# Mutating a nanobody against a Streptomyces ABM domain-containing protein

Target, an ABM domain-containing protein from Streptomyces: MDEAHRFHLTVTASGRLVMQGWWESETTARRKFTSWVGEYGSMPGARITLTDEQQGSVLTTWPGEG

Starting nanobody, numbered sequentially along its chain: QVQLQESGGGLVQAGGSLRLSCAASGSISSILFMGWYRQAPGKEREFVATITSSGRTNYADSVKGRFTISRDNAKNTVYLQMNSLKPEDTAVYYCAVLLPSPLNPFVLERYWGQGTQVTVSS

The predicted pose of the binder on its target:
């Protein structure tokens, strides 16, 4: 796996891909998550997901489970 | 900490207009988006409108074309202009903001105002 693309952030709106990006730093990717929630998280049907693609795991989502 | 002060609610006849205001104060520099929600008696709280710091707006289908959300960044105030009001719009309207927690910036917190009553008579 390319380490520069380890952390994957997606924005979907009602299942349609709106935006995505990749980062190699978890800290940077989490800051982008917060920024994208601010810009896109209030769209109807919005879901924003941060994934660690090396581990194959979801790190966080918007909306969250709380 | 963030404080929200709503104003502008009241009693109005169907077809009329109201403008709601919500002034935010305190630790407001990190607000991600602001918005309005409403809750009618016996119903769940529902989304009405949101506005982001860049000015992007979103509306519930039931209010599109009648309600307009706007923001005054200098005053940290969000407005909801409500036109062509219907009895079905009767509810307590809540201002809300989303922002990162001061203690953990990766935890996102929603803060609510106390609400302002809007009553639309038929």
């Amino acid at each position: 796996m390319d380490e520069a693309h380890r952390f994957h952030l997606t924005v979907t709106a009602s299942g349609r891909l709106v935006m995505q990006g990749w980062w190699e730093s978890e800290t940077t990717a989490r800051r982008k998550f917060t920024s994208w929630v601010g810009e896109y998280g209030s769209m109807p049907g919005a879901r924003i997901t941060l994934t660690d693609e090396q581990q194959g795991s979801v790190l966080t989502t918007w909306p969250g489970e709380g | 900490q963030v404080q929200l002060q709503e104003s502008g609610g009241g009693l109005v006849q169907a077809g009329g207009s109201l403008r709601l205001s919500c002034a935010a104060s305190g630790s407001i520099s990190s607000i991600l988006f602001m918005g309005w929600y409403r809750q009618a008696p016996g119903k769940e709280r529902e989304f009405v409108a949101t506005i982001t710091s860049s000015g992007r707006t979103n509306y519930a289908d039931s209010v599109k074309g009648r309600f307009t959300i706007s923001r005054d960044n200098a005053k940290n105030t969000v407005y909801l202009q409500m036109n062509s009001l219907k009895p079905e719009d009767t509810a307590v309207y809540y201002c809300a903001v989303l922002l990162p927690s001061p203690l953990n910036p990766f935890v996102l917190e929603r803060y609510w105002g106390q609400g302002t009553q809007v009553t639309v008579s038929s």

All structures and outcomes here are computed predictions rather than measurements, and real binding may differ.

## Leu108Ala

The modeled complex suggests that Leu108Ala greatly loosens binding relative to the parent, the best design so far. Leu108, in the binder's CDR3, rests against target Val37, whereas the alanine variant cannot be placed reliably on the target. A methyl group is probably too short to maintain this hydrophobic contact. Leucine stays.

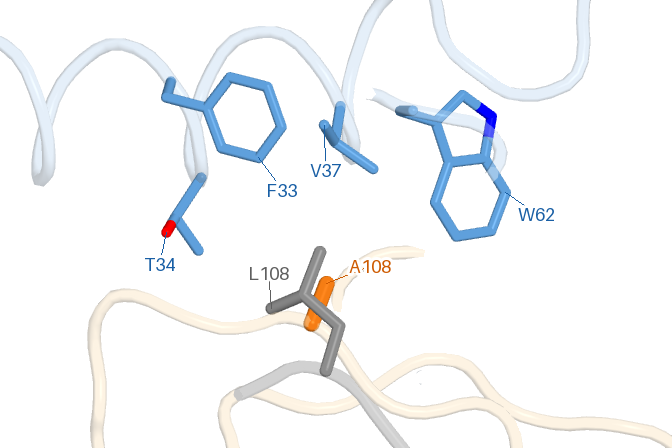
Leu108Ala near target Phe33, Thr34, Val37 and Trp62, with the old side chain in gray, the new one in orange and target residues in blue. In every panel, a dashed line is a polar contact in that particular model; some don't hold up in repeat predictions, and the text doesn't count them.

## Arg110Phe

With Arg110Phe in CDR3, predicted binding improves. The arginine only grazes target Trp62, and the phenylalanine makes no consistent target contact in this model. Binder Asn58 also loses its hydrogen bond to the backbone of target Ser42, so the contacts do not explain the gain. This variant becomes the parent.

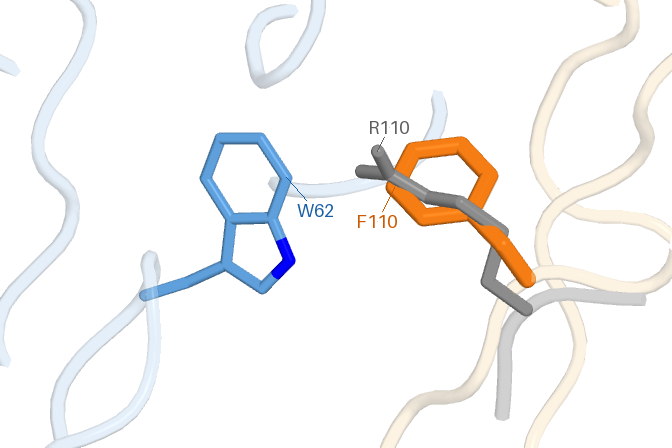
Arg110Phe beside target Trp62.

## Phe33Leu

Computed against the parent, Phe33Leu is strongly unfavorable for binding. The binder's Phe33, in CDR1, lies against target Gly38, Gly41 and Ser42; with leucine, no dependable binding orientation emerges. Glycines leave the backbone exposed, and a flat ring may cover such a surface better than a branched side chain. The mutation is discarded.

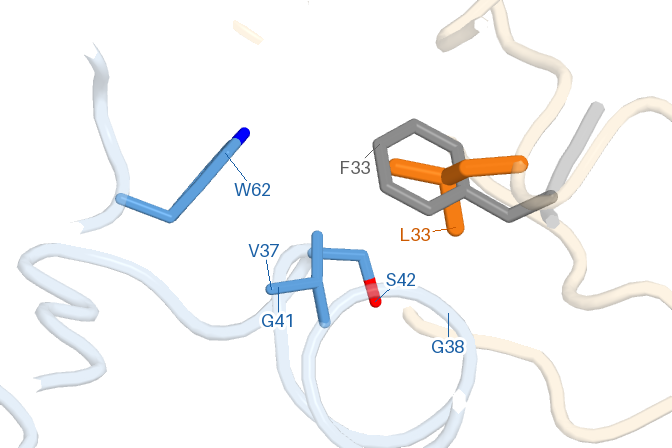
Phe33Leu among target Val37, Gly38, Gly41, Ser42 and Trp62.

## Phe33Trp

The Phe33Trp variant is expected to be a weaker binder than the parent. Tryptophan keeps the contacts with target Gly38 and Ser42, reaches Trp62 and hydrogen bonds to the backbone of Val37, but gives up Gly41. Binder Leu32 also comes to touch target Gly38. The added contacts bring no net benefit, perhaps because the larger ring fits less comfortably. Phenylalanine stays.

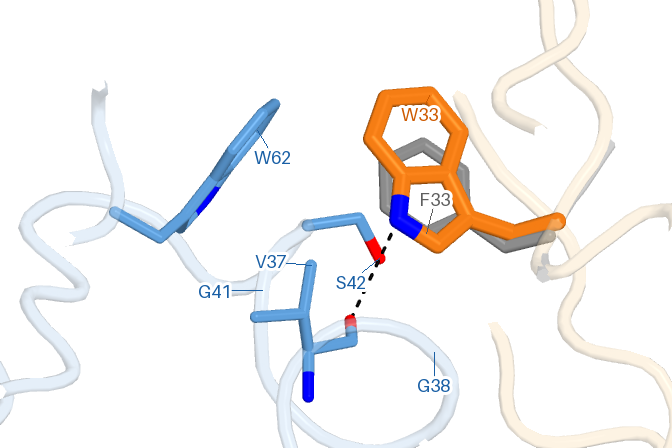
Phe33Trp with target Val37, Gly38, Gly41, Ser42 and Trp62.

## Asn58Leu

Modeling suggests that Asn58Leu loosens binding. In the binder's CDR2, Asn58 hydrogen bonds to target Ser42 and sits against Ser42, Met43 and Pro44. Leucine is similar in size and still touches Ser42 and Met43, but its side chain cannot hydrogen bond, and it no longer meets Pro44. Either loss could account for the decline. The parent is unchanged.

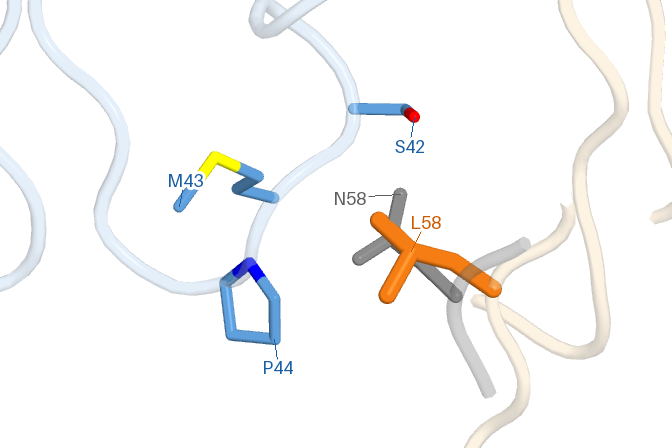
Asn58Leu beside target Ser42, Met43 and Pro44.

## Phe106Leu

Predicted binding holds about steady with Phe106Leu. The CDR3 phenylalanine leans on target Arg30, while leucine finds no lasting partner. Aromatic rings can pair favorably with arginine, but this particular contact seems to contribute little. With no clear gain, the parent keeps Phe106.

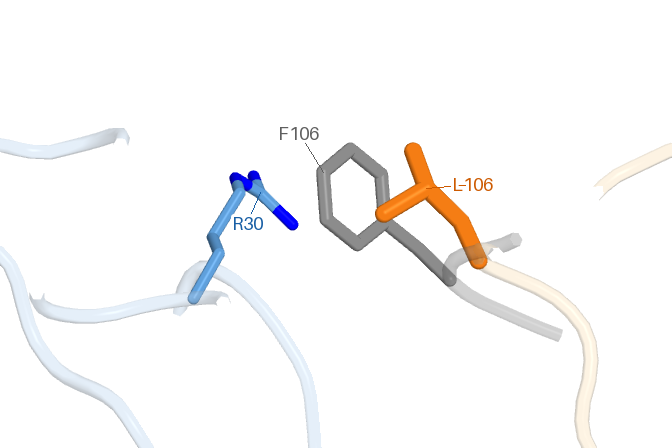
Phe106Leu near target Arg30.

## Thr50Leu

The computed effect of Thr50Leu on binding is sharply negative. Thr50, in CDR2, both touches target Ser42 and hydrogen bonds to it, and the leucine variant has no reliable placement. Leucine removes the hydroxyl and adds bulk, so it may crowd the serine while depriving it of a polar partner. Threonine is retained.

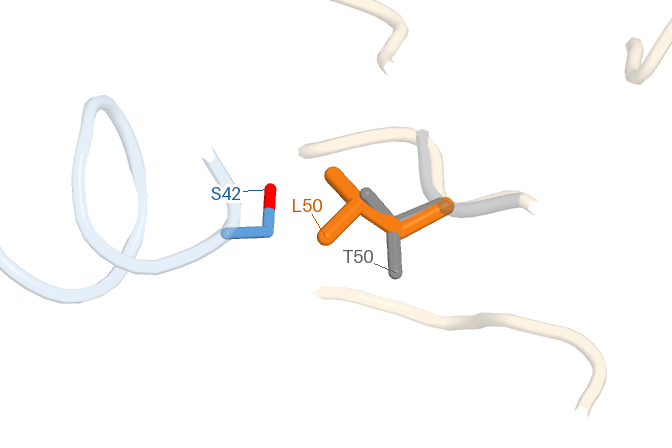
Thr50Leu beside target Ser42, with the variant overlaid on the parent's pose.

## Leu103Tyr, Val107Thr and Glu109Ile

The variant combining Leu103Tyr, Val107Thr and Glu109Ile is predicted to bind more strongly than the parent. None of these CDR3 positions touches the target consistently, before or after mutation. An indirect effect on loop shape is possible, but the contacts offer no explanation, and no single mutation can be credited. All three pass into the new parent.

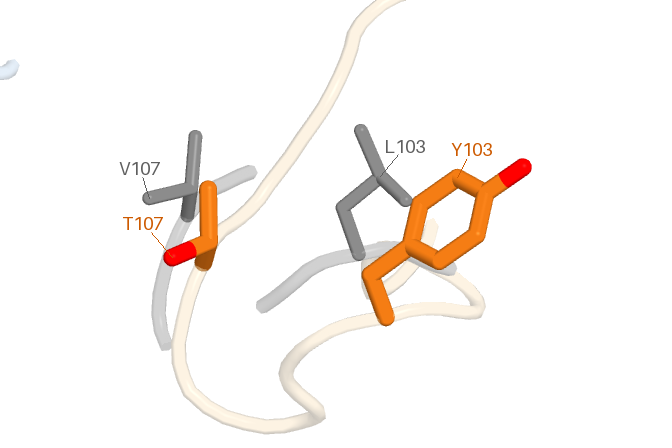
Leu103Tyr and Val107Thr, with no target residue close enough to be drawn.

## Thr52His

The model indicates that Thr52His loosens binding severely. Thr52 sits in CDR2 against target Glu39, and with histidine the complex has no well-supported arrangement. Histidine can interact favorably with a carboxylate, but its ring may be too large for the space threonine occupies. The mutation is dropped.

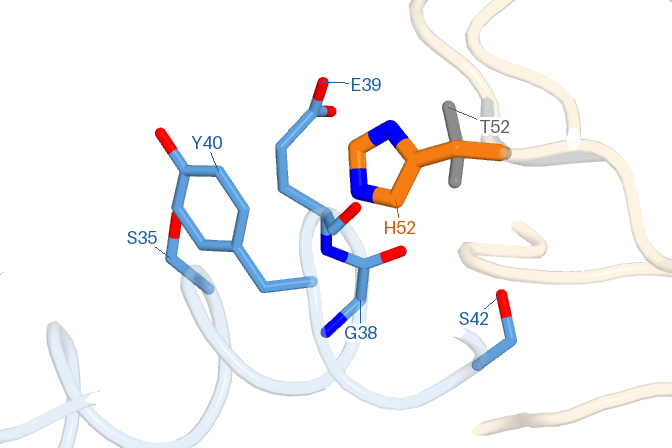
Thr52His overlaid on the parent's pose, near target Gly38, Glu39, Tyr40 and Ser42.

## Tyr59Phe, Leu108Arg and Phe110Met

With Tyr59Phe, Leu108Arg and Phe110Met together, predicted binding worsens greatly. In the current parent, Tyr59 of CDR2 just brushes target Pro44, Leu108 contacts Val37 and Trp62, and Phe110 now also rests on Trp62. The variant cannot be positioned with confidence. Placing a charged arginine on this hydrophobic patch is a plausible cause, although the other mutations may contribute. None is kept.

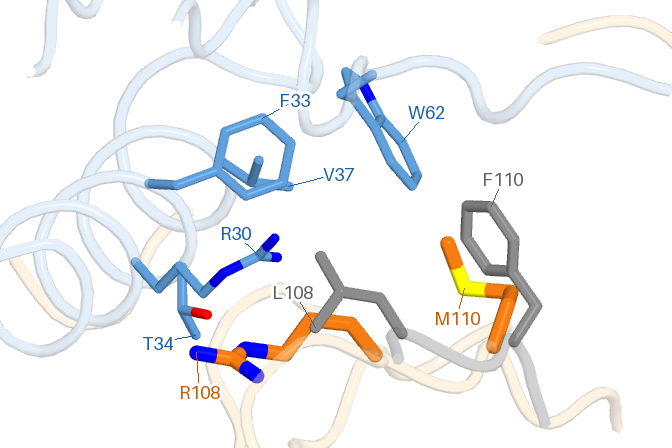
Leu108Arg and Phe110Met overlaid on the parent's pose, near target Phe33, Thr34, Val37 and Trp62.

## Asn58Tyr

Computed against the parent, Asn58Tyr favors binding. Tyrosine preserves the asparagine's packing against target Ser42, Met43 and Pro44 and extends to Glu39, trading the hydrogen bond to Ser42 for one to the Glu39 backbone. The binder's framework residue Phe47 also gains contact with target Pro44. Unlike leucine, tyrosine offers both a broad surface and a polar tip, which probably suits this stretch of the target. This variant becomes the parent.

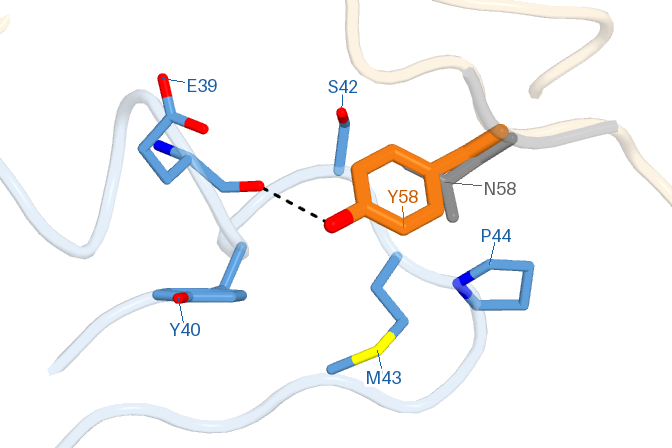
Asn58Tyr alongside target Glu39, Tyr40, Ser42, Met43 and Pro44.

## Leu108Ile

The Leu108Ile variant is expected to bind more weakly than the parent. Leucine spans target Val37 and Trp62; isoleucine keeps Val37 and picks up the target's Phe33 and Thr34, but loses Trp62. Since the two side chains are isomers, shape seems to matter as well as hydrophobicity: branching nearer the backbone may direct the bulk away from the tryptophan. Leucine stays.

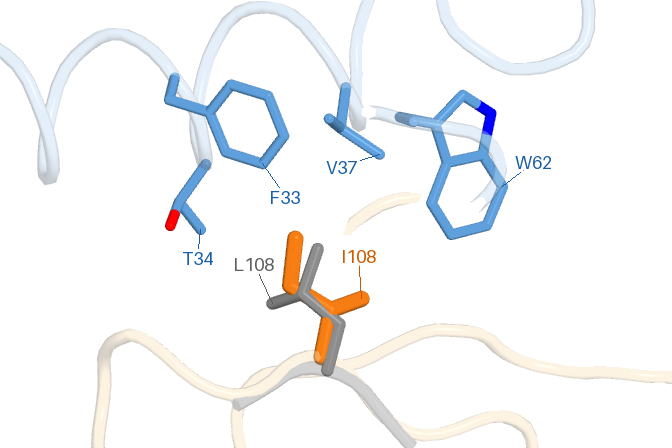
Leu108Ile among target Phe33, Thr34, Val37 and Trp62.

## Tyr59Arg

The modeled complex suggests that Tyr59Arg leaves binding essentially unchanged. Both side chains make only glancing contact with target Pro44. This CDR2 position lies at the margin of the interface, which likely explains its tolerance of such different chemistry. The parent keeps tyrosine.

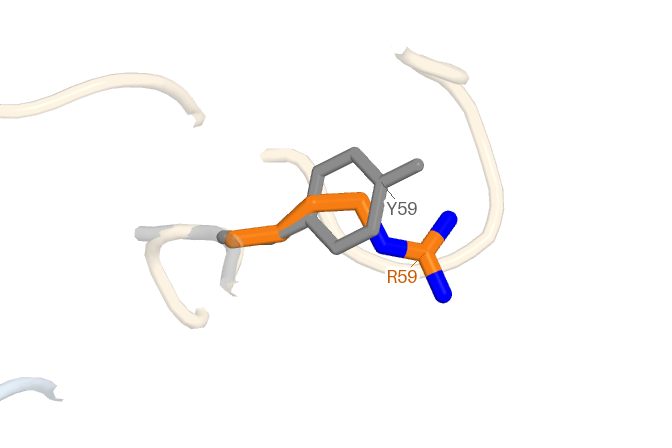
Tyr59Arg, with no target residue near enough to be shown.

## Phe33Asn, Ser53Tyr and Tyr58Met

Predicted binding deteriorates sharply with Phe33Asn, Ser53Tyr and Tyr58Met. In the parent, binder Phe33 covers target Gly38, Ser42 and Trp62, Ser53 of CDR2 skims Glu39, and Tyr58 bonds to the Glu39 backbone while lying along Ser42 to Pro44. The variant yields no trustworthy complex. Removing two aromatic rings from the interface probably hurts, though their effects cannot be separated from the added bulk at position 53. The set is discarded.

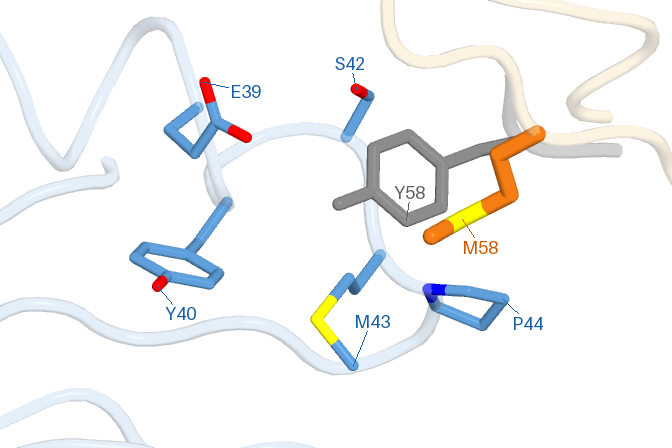
Tyr58Met near target Glu39, Tyr40, Ser42, Met43 and Pro44.

## Tyr58Asn, Phe106Tyr and Phe110Arg

The computed outcome of Tyr58Asn, Phe106Tyr and Phe110Arg is strongly negative for binding. The restored Asn58 touches only target Met43, losing tyrosine's hydrogen bond and its contacts with Glu39, Ser42 and Pro44. Tyr106 still meets target Arg30, Arg110 still meets Trp62, and binder Phe33 regains Gly41. Two of these mutations reverse earlier gains, which fits the decline, but individual contributions remain unresolved. The parent stands.

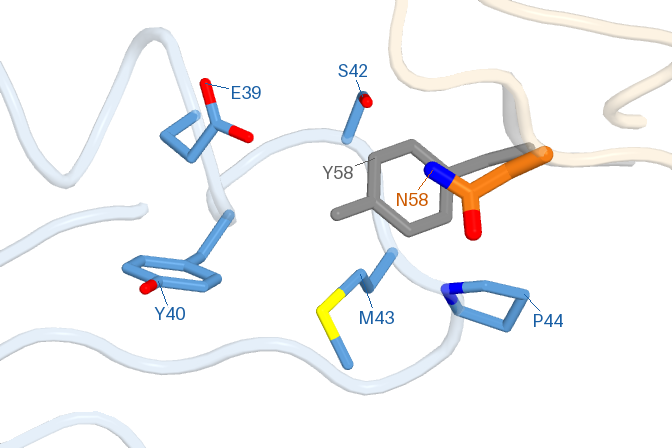
Tyr58Asn near target Glu39, Tyr40, Ser42, Met43 and Pro44.

## Leu98Met

The Leu98Met variant is predicted to be a far weaker binder than the parent. Both side chains at this CDR3 position lie against target Trp62, so the contacts alone do not account for the loss. The unbranched, more flexible methionine may fit the ring less snugly. Leucine is retained.

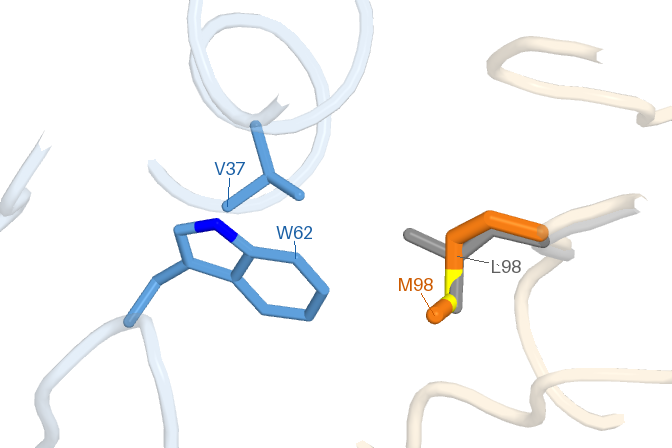
Leu98Met beside target Val37 and Trp62.

## The resulting design

The best design overall is the parent established by Asn58Tyr, which also carries Leu103Tyr, Val107Thr, Glu109Ile and Arg110Phe. Its predicted binding is far better than that of the starting nanobody, although its modeled interface is only moderately certain.

Final sequence: QVQLQESGGGLVQAGGSLRLSCAASGSISSILFMGWYRQAPGKEREFVATITSSGRTYYADSVKGRFTISRDNAKNTVYLQMNSLKPEDTAVYYCAVLLPSPYNPFTLIFYWGQGTQVTVSS

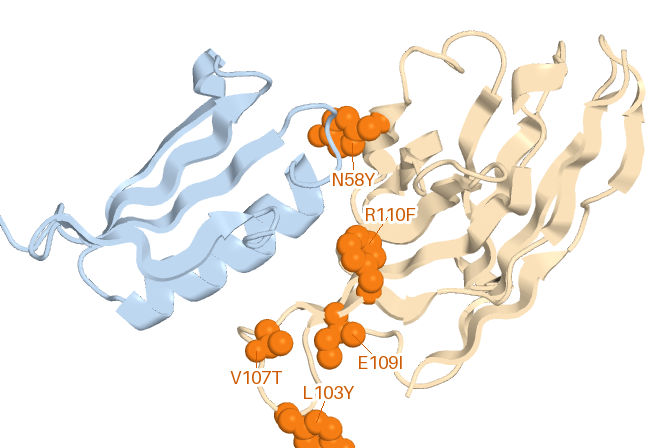
The whole final complex, with the target in pale blue, the binder in pale orange and side chains that differ from the start as orange spheres.

## What this target wants from a binder

The predictions favor hydrophobic cover for target Val37 and Trp62. Binder Leu108 contacts both, while Leu98 and Phe110 rest on the tryptophan. Leucine is preferred at 98 and 108, even over close relatives. At binder position 33, phenylalanine suits the surface around target Gly38 and Ser42 better than either leucine or tryptophan, and the neighboring Leu32 covers target Thr34 and Gly38.

From target Glu39 to Pro44, the models favor packing combined with hydrogen bonding. Binder Tyr58 supplies both, with Phe47 adding contact at Pro44. The compact Thr50 and Thr52 fit against target Ser42 and Glu39, respectively. Binder Ser54 hydrogen bonds to Glu39 and Arg56 forms a salt bridge with it, though neither is tested by mutation.

The predictions argue against bulkier residues at binder positions 50 and 52, a shortened side chain at 108 and a purely aliphatic one at 58. Positions 59 and 106 appear more tolerant, and the joint gain at 103, 107 and 109 suggests that CDR3 residues can matter without steadily touching the target.